# Designing a minibinder for an NTP transferase domain

The target is an NTP transferase domain-containing protein from Burkholderiales. Its site combines hydrophobic side chains with charged residues on helices, strands and loops.

Target sequence: MSAIPAVIVIVPQAAPGQRGAAQRPAVSEALGERSVLAHTLHNVMASSLPMIVVTPPELAEEASRWVARRDVLVQEARPGPAGPREFHALARGVAARPDASGWLLLPADKPLVRPTVLQAVARALDDHAVAYAAHRGQRGFPLGFGTELFSELLRLEEDDGVRRLLVRYPAVSVPVDDPGVLQPLDSEADLVGLRARWPEVAAMSAHG

The starting binder, with 67 residues: MRRRRRFDDLTEEELRRLAAAMPKNDEQARRILEANGFDPDDDDFEDAISYVIFFSFLFYFYRRRRR

The predicted pose of the binder on its target:
């Protein structure tokens, strides 16, 4: 495998106990002719970066249409207080691609994070150990980690893991000219609004 | 007298609590830190912003409901 970064796509968990507009839309919801998940995975494929998908079991079959079965990591949702299980999903993805030259963390509900943005953050890892996309000073995904962080990423859940990482490797923002990195999909209202505008926004930088 | 709150004073538990507000940008993170006693003129204030932003990336994947 060539030494290029890999993208770790993680399906975010639904917020427990919330109804209506505050509930995070499912990544299986339609956006034009594809689901939110399918758009996100299609954009990663179009970037030519290798991909690992960390997903609950019910979405594993859909993810398998985009990547080989070995690149789909099934992680069941579990009840309980919020904690470092996000670190565990990231660590599993990093461990699945230990020879990558870095890792890009991307939620599965980011259908407007386009191939050029993924490539810009991937290239920033040549010069910076931690980088994330930003547009007009606002942060967005992906969040990237250089290969020198391999061991630290496996240990993030330990006490002070994040502090140790960021003291040693400050995060830098990577300015991008694509407002799609800022598109929220945190509520049903966000999904409704995005559907209404989808033909326009999908066409605006469709080829990266 | 020494500064009231510095980057080194933050525990990961406190960072998680501050980031749970899910700041959308540096300005929101700055306001959260100032409300919690951090001095914006401190030479490590921007490091604290970076920590809050980083934890908000991680909290995106599993957000606890706030009251």
């Amino acid at each position: 495998m060539s030494a290029i970064p890999a993208v770790i796509v993680i399906v975010p968990q639904a917020a427990p106990g919330q109804r209506g507009a505050a509930q995070r839309p499912a990544v299986s919801e339609a956006l034009g002719e594809r689901s939110v998940l399918a758009h996100t995975l299609h954009n990663v494929m179009a970037s030519s970066l290798p991909m690992i998908v960390v997903t609950p079991p019910e979405l594993a079959e859909e993810a398998s249409r985009w990547v080989a079965r070995r690149d789909v990591l099934v992680q069941e949702a579990r009840p309980g207080p919020a904690g470092p299980r996000e670190f565990h999903a990231l660590a599993r993805g990093v461990a699945a691609r230990p020879d990558a030259s870095g890792w890009l963390l991307l939620p599965a509900d980011k259908p407007l994070v386009r191939p050029t943005v993924l490539q810009a953050v991937a290239r920033a890892l040549d010069d910076h150990a931690v980088a994330y996309a930003a547009h007009r000073g606002q942060r967005g995904f992906p969040l990237g980690f250089g290969t020198e962080l391999f061991s630290e990423l496996l240990r993030l859940e330990e006490d002070d893991g994040v502090r140790r990482l960021l003291v040693r490797y400050p995060a830098v923002s990577v300015p991008v000219d694509d407002p799609g990195v800022l598109q929220p999909l945190d509520s049903e209202a966000d999904l409704v609004g995005l559907r209404a505008r989808w033909p326009e926004v999908a066409a605006m930088s469709a080829h990266g | 007298m020494r500064r009231r709150r510095r980057f080194d004073d933050l525990t990961e538990e406190e960072l998680r609590r501050l980031a749970a507000a899910m700041p959308k940008n540096d300005e929101q993170a700055r306001r959260i830190l100032e409300a919690n006693g951090f001095d914006p003129d401190d030479d490590d204030f921007e490091d604290a912003i970076s920590y809050v932003i980083f934890f908000s990336f991680l909290f995106y994947f599993y957000r606890r409901r706030r009251r």

The binder's third helix lies across the site, reaching the target's Phe87, Arg139, Phe141 and Arg163. All structures here are computed, and each effect on binding is a judgment drawn from the modelled interface, not a measurement. Every mutant is made from, and compared with, the working design, the best one so far.

## F57N and Y62F

Q: What happens when the binder takes F57N and Y62F?

A: The pair is predicted to destabilize the complex. Binder Phe57 normally rests against the target's Tyr132, Arg139, Gly140, Phe141 and Leu143, a surface that small, polar asparagine probably covers poorly. Binder Tyr62, beside target Gln13, Arg85 and Glu86, loses only its hydroxyl. The mutant has no reliable placement, so its contacts are unknown.

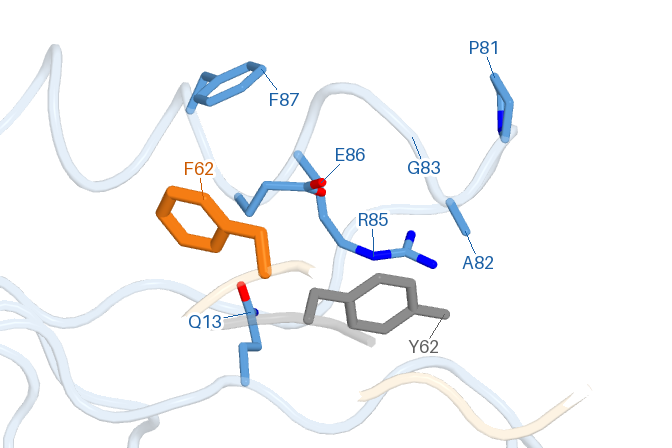
Y62F near target Gln13, Arg85 and Glu86, with the old side chain gray, the new one orange and target residues blue. The close-ups each come from a single predicted structure, whose polar contacts are dashed; a bond that most other predictions lack is treated as absent in the text.

## I53L and R64K

Q: How does the binder respond to I53L with R64K?

A: A large destabilization is predicted. Binder Ile53, in the third helix, touches target Arg139, while Arg64, in the following loop, touches target Ala82. Both substitutions are chemically conservative, and with no dependable model of the bound mutant, the contacts do not explain the drop.

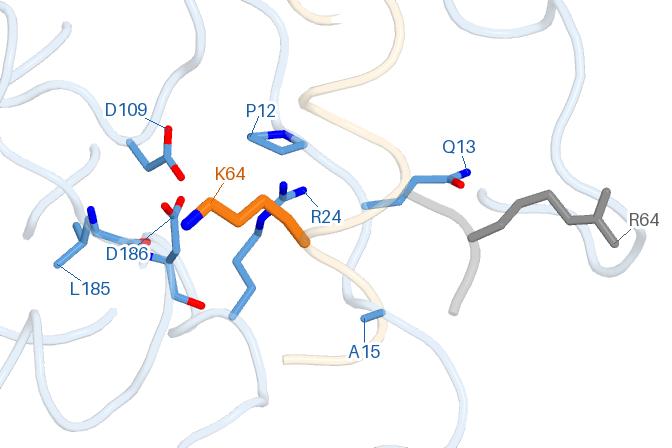
R64K, with the mutant laid onto the earlier pose, near target Gln13, Arg24 and Asp109.

## S56A and Y62A

Q: What follows from S56A and Y62A?

A: They are predicted to destabilize the complex severely. Alanine lacks both the hydroxyl with which binder Ser56 bonds to target Arg139 and the ring that Tyr62 lays against target Gln13, Arg85 and Glu86. Either loss could matter, but the mutant cannot be positioned with confidence.

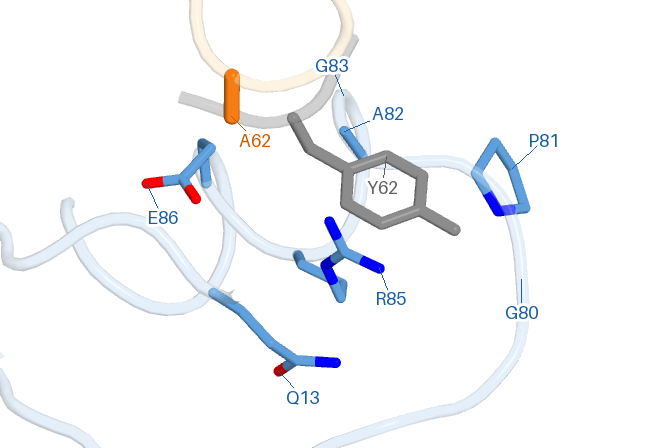
Y62A beside target Gln13, Arg85 and Glu86.

## E12P and Y51E

Q: What is the effect of E12P with Y51E?

A: The complex is predicted to be less stable. Binder Glu51 keeps the tyrosine's contacts with target Arg163 and Leu166 and adds a salt bridge to Arg163. However, a carboxylate may suit the neighbouring leucine poorly. Binder position 12 has no steady target contact either way, though proline could disturb the first helix.

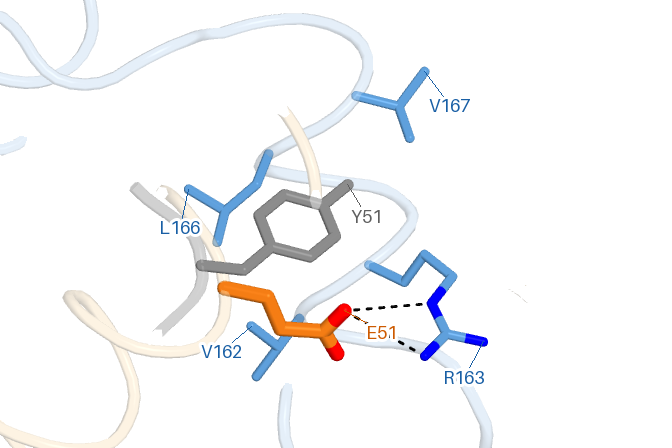
Y51E beside target Arg163 and Leu166.

## Y51L and Y60Q

Q: How do Y51L and Y60Q fare?

A: Together they are predicted to destabilize the complex. Binder Leu51 still meets target Arg163 and Leu166 and also reaches Val162. The visible loss is at binder Tyr60, which lies against target Pro107, Asp109, Lys110 and Phe141 and hydrogen-bonds to Asp109 and Lys110. Glutamine retains only Phe141, making it the likelier cause.

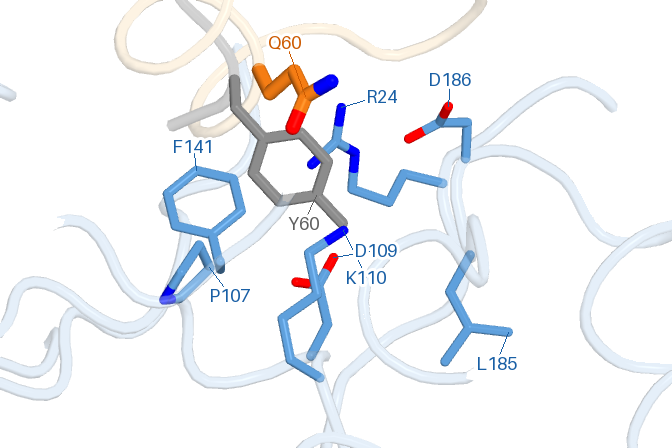
Y60Q among target Pro107, Asp109, Lys110 and Phe141.

## F57I and F61T

Q: What comes of F57I and F61T?

A: The prediction is a sharp loss of stability. Binder Phe61 fills a largely hydrophobic pocket lined by target Ile10, Pro12, Leu105, Leu106, Pro107 and Phe141, and Phe57 covers the adjoining surface. Smaller, β-branched residues probably underfill both spots and suit the helix less well, although no trustworthy bound structure emerges to confirm this.

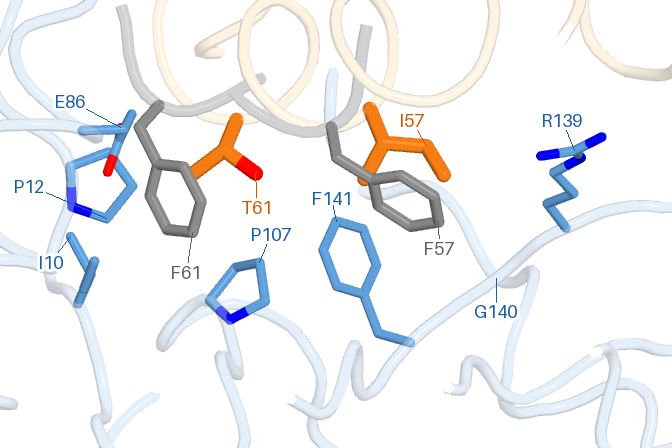
F61T and F57I near target Ile10, Pro107, Arg139 and Phe141.

## I53M and R64P

Q: What do I53M and R64P do?

A: They are predicted to stabilize the complex, and this mutant becomes the working design. Binder Met53 leans on target Arg139 as isoleucine did, while Pro64 gives up the contact with target Ala82. Elsewhere, binder Lys24 gains a salt bridge to target Asp186, and binder Ser50 a hydrogen bond to Arg139, which loses its bond to the binder's Pro23 backbone. Flexible methionine or a stiffer tail may help the binder settle, but their effects cannot be separated.

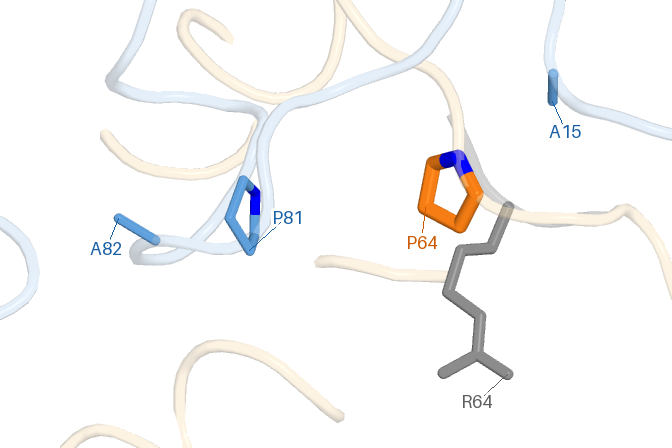
R64P near target Ala15, Pro81 and Ala82.

## F54M and F57Q

Q: How does the working design take F54M and F57Q?

A: Predicted stability falls steeply, and the binder shifts. Its Phe54 sits against target Leu143, Phe145, Val162 and Leu166; methionine picks up Phe87 but loses Phe145 and Leu166. Binder Gln57 keeps Phe141 but leaves Arg139, Gly140 and Leu143, hydrogen-bonding to target Lys110 and Asp186 instead. These bonds apparently cannot replace the aromatic packing.

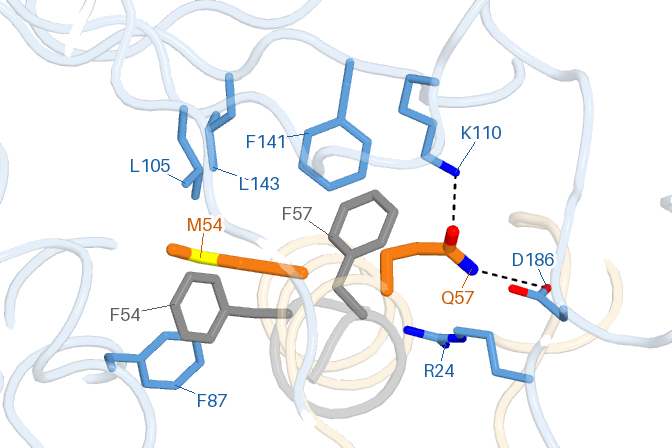
F54M and F57Q, with the old binder laid onto the new pose, near target Phe87, Lys110, Phe141 and Leu143.

## N25S and S50D

Q: What about N25S with S50D?

A: This pair is predicted to stabilize the complex and joins the working design. In the third helix, binder Asp50 turns serine's hydrogen bond with target Arg139 into a salt bridge. In a binder loop, Ser25 settles against target Gln138, which asparagine only grazed. Charge pairing is a plausible reason for the gain, though both may contribute.

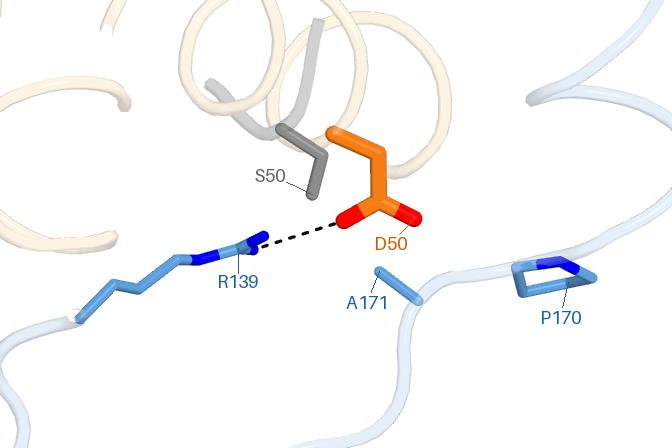
S50D beside target Arg139, Pro170 and Ala171.

## K24G and D50T

Q: What results from K24G and D50T?

A: The complex is predicted to be much less stable. Binder Lys24 provides a salt bridge to target Asp186 and a backbone hydrogen bond to target Arg139; glycine keeps neither. Binder Thr50 only brushes Arg139, losing aspartate's salt bridge. Removing these polar links together probably loosens this edge of the interface.

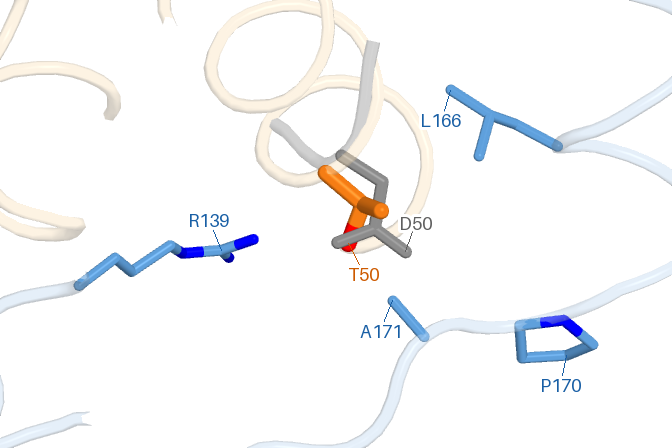
D50T near target Arg139, Leu166 and Ala171.

## L10F and Y60Q

Q: Where do L10F and Y60Q leave the complex?

A: It is predicted to be destabilized. Binder position 10 bonds to target Arg163 through its backbone, and phenylalanine preserves that. Binder Gln60 again loses the hydrogen bonds to target Asp109 and Lys110, along with packing on Pro12 and Pro107. Its recurrence suggests that glutamine is a poor substitute for this ring.

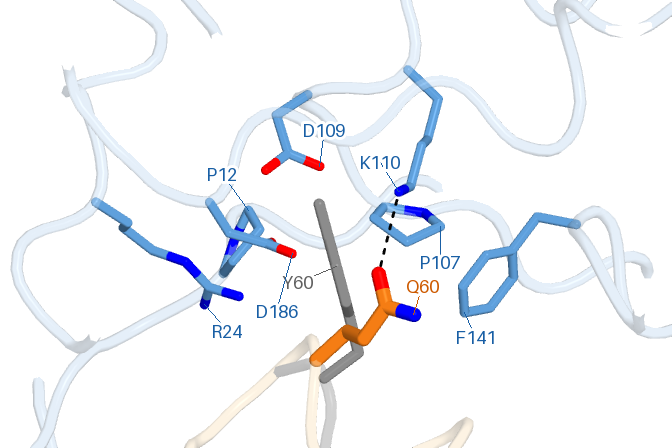
Y60Q near target Pro12, Pro107, Asp109 and Lys110.

## Y51N and Y60F

Q: What happens with Y51N and Y60F?

A: They are predicted to destabilize the complex greatly. Binder Phe60 lacks the hydroxyl that suits target Asp109 and Lys110, while Asn51 offers little nonpolar surface to target Val162, Arg163 and Leu166. The mutant's placement is too uncertain to show which matters more.

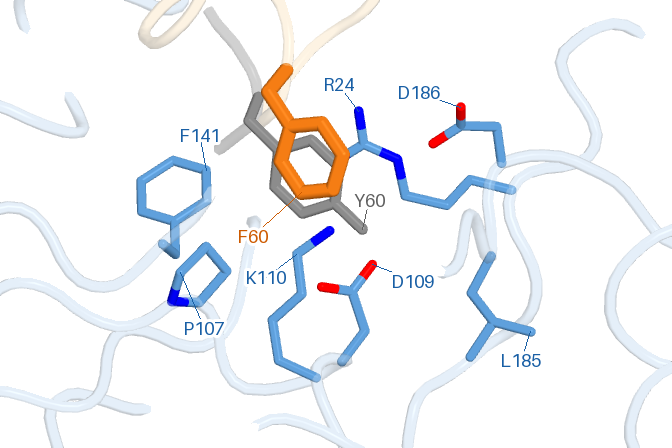
Y60F near target Asp109, Lys110 and Phe141.

## Y51M and F55Y

Q: How do Y51M and F55Y affect the complex?

A: They are predicted to stabilize it, and both are carried forward. Binder Met51 holds on to target Arg163 and Leu166 but leaves Val162. Binder Tyr55 touches target Phe87 and Val162, just as phenylalanine did. Binder Phe54 now also reaches target Leu156, and binder Phe7 meets Val167. Slimmer methionine may let its neighbours fit more closely, though the new hydroxyl could also play a part.

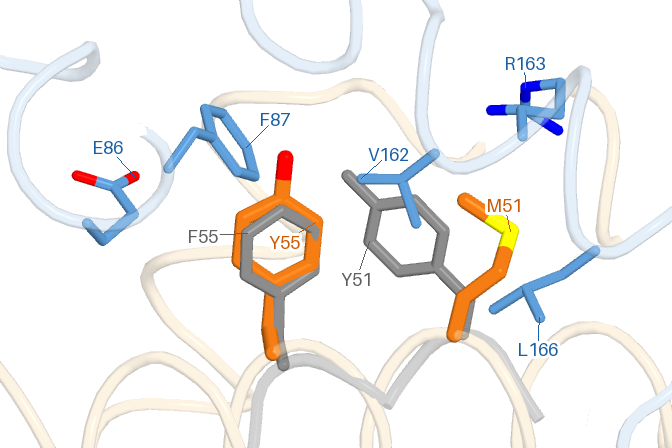
Y51M and F55Y beside target Phe87, Val162, Arg163 and Leu166.

## K24R and F57Q

Q: What is the outcome of K24R with F57Q?

A: A major destabilization is predicted, with the binder displaced. Its Arg24 forms salt bridges with target Asp186 and Asp190 but loses the backbone bond to Arg139. Binder Gln57 bonds to target Lys110 and keeps Phe141, abandoning Tyr132, Arg139, Gly140 and Leu143. Both Gln57 mutants shift, suggesting that the phenylalanine holds the helix in place.

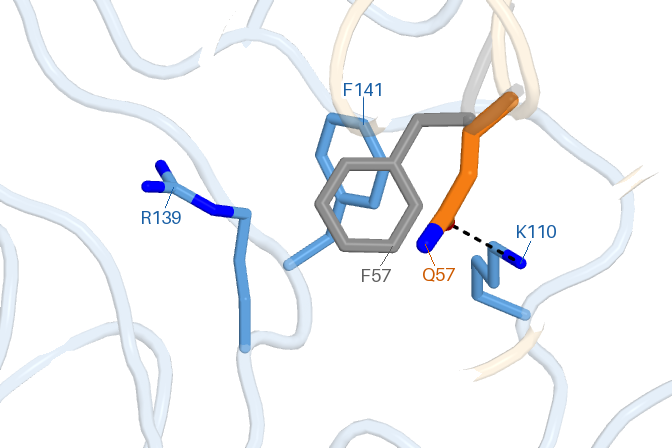
F57Q, with the old binder laid onto the new pose, near target Lys110, Arg139 and Phe141.

## M51W and Y62S

Q: How does the binder fare with M51W and Y62S?

A: The complex is predicted to lose much of its stability. Binder Trp51 adds contact with target Val167, but binder Phe7 loses both Val167 and Arg163, perhaps through crowding. Binder Ser62 hydrogen-bonds to target Glu86 yet forfeits tyrosine's packing and its bond to Arg85. The salt bridge from binder Arg16 to Glu86 also disappears.

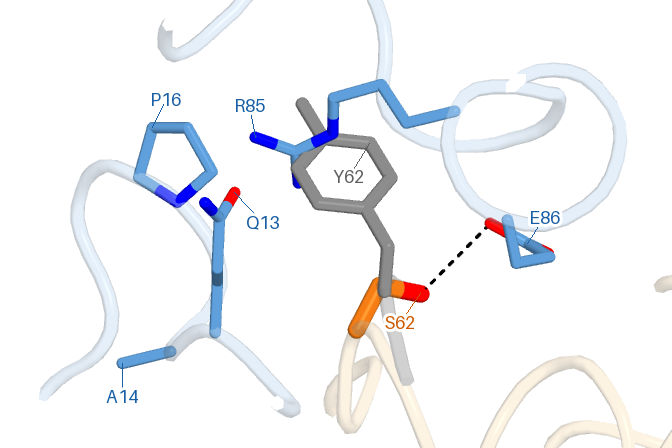
Y62S beside target Gln13, Arg85 and Glu86.

## M51Y and P64R

Q: What do M51Y and P64R bring?

A: They are predicted to destabilize the complex strongly, although both restore starting residues. Binder Tyr51 trades target Leu166 for Val162. Binder Arg64 gains a salt bridge to target Asp109 and contacts with Pro12 and Leu185. Meanwhile, binder Arg16 and Lys24 lose their salt bridges to target Glu86 and Asp186. The new contacts may come at the expense of established ones.

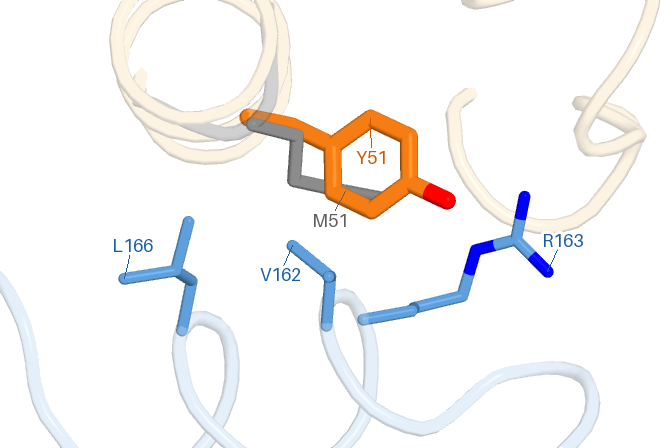
M51Y beside target Val162, Arg163 and Leu166.

## The final design

The best design carries N25S, S50D, Y51M, I53M, F55Y and R64P. Its complex is confidently modelled and predicted to be far more stable than the starting one.

Final sequence: MRRRRRFDDLTEEELRRLAAAMPKSDEQARRILEANGFDPDDDDFEDAIDMVMFYSFLFYFYRPRRR

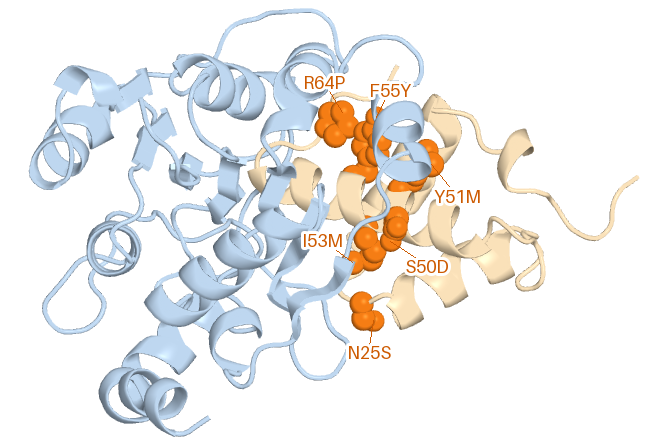
The whole final complex, with the target pale blue, the binder pale orange and side chains that differ from the start as orange spheres.

## What this target wants

The predictions favor an aromatic face on the binder's third helix: Phe54 against target Leu143, Phe145 and Val162, Phe57 across Gly140 and Phe141, and Phe61 in the pocket by Ile10 and Leu105. Binder Tyr60 brings a ring and a hydroxyl to target Asp109 and Lys110, and Tyr62 does likewise for Arg85.

Around this core, the favored binder has flexible methionines at 51 and 53, tyrosine at 55 and proline at 64. Its charges complement the target's: Asp50 pairs with Arg139, Lys24 with Asp186, and Arg16 with Glu86.

The predictions argue against shrinking the core aromatics or trading their packing for polar contacts, and against stripping the charges from binder positions 24 and 50. An added salt bridge alone does not ensure a predicted gain. Because every substitution comes paired with another, these preferences are inferences rather than isolated effects.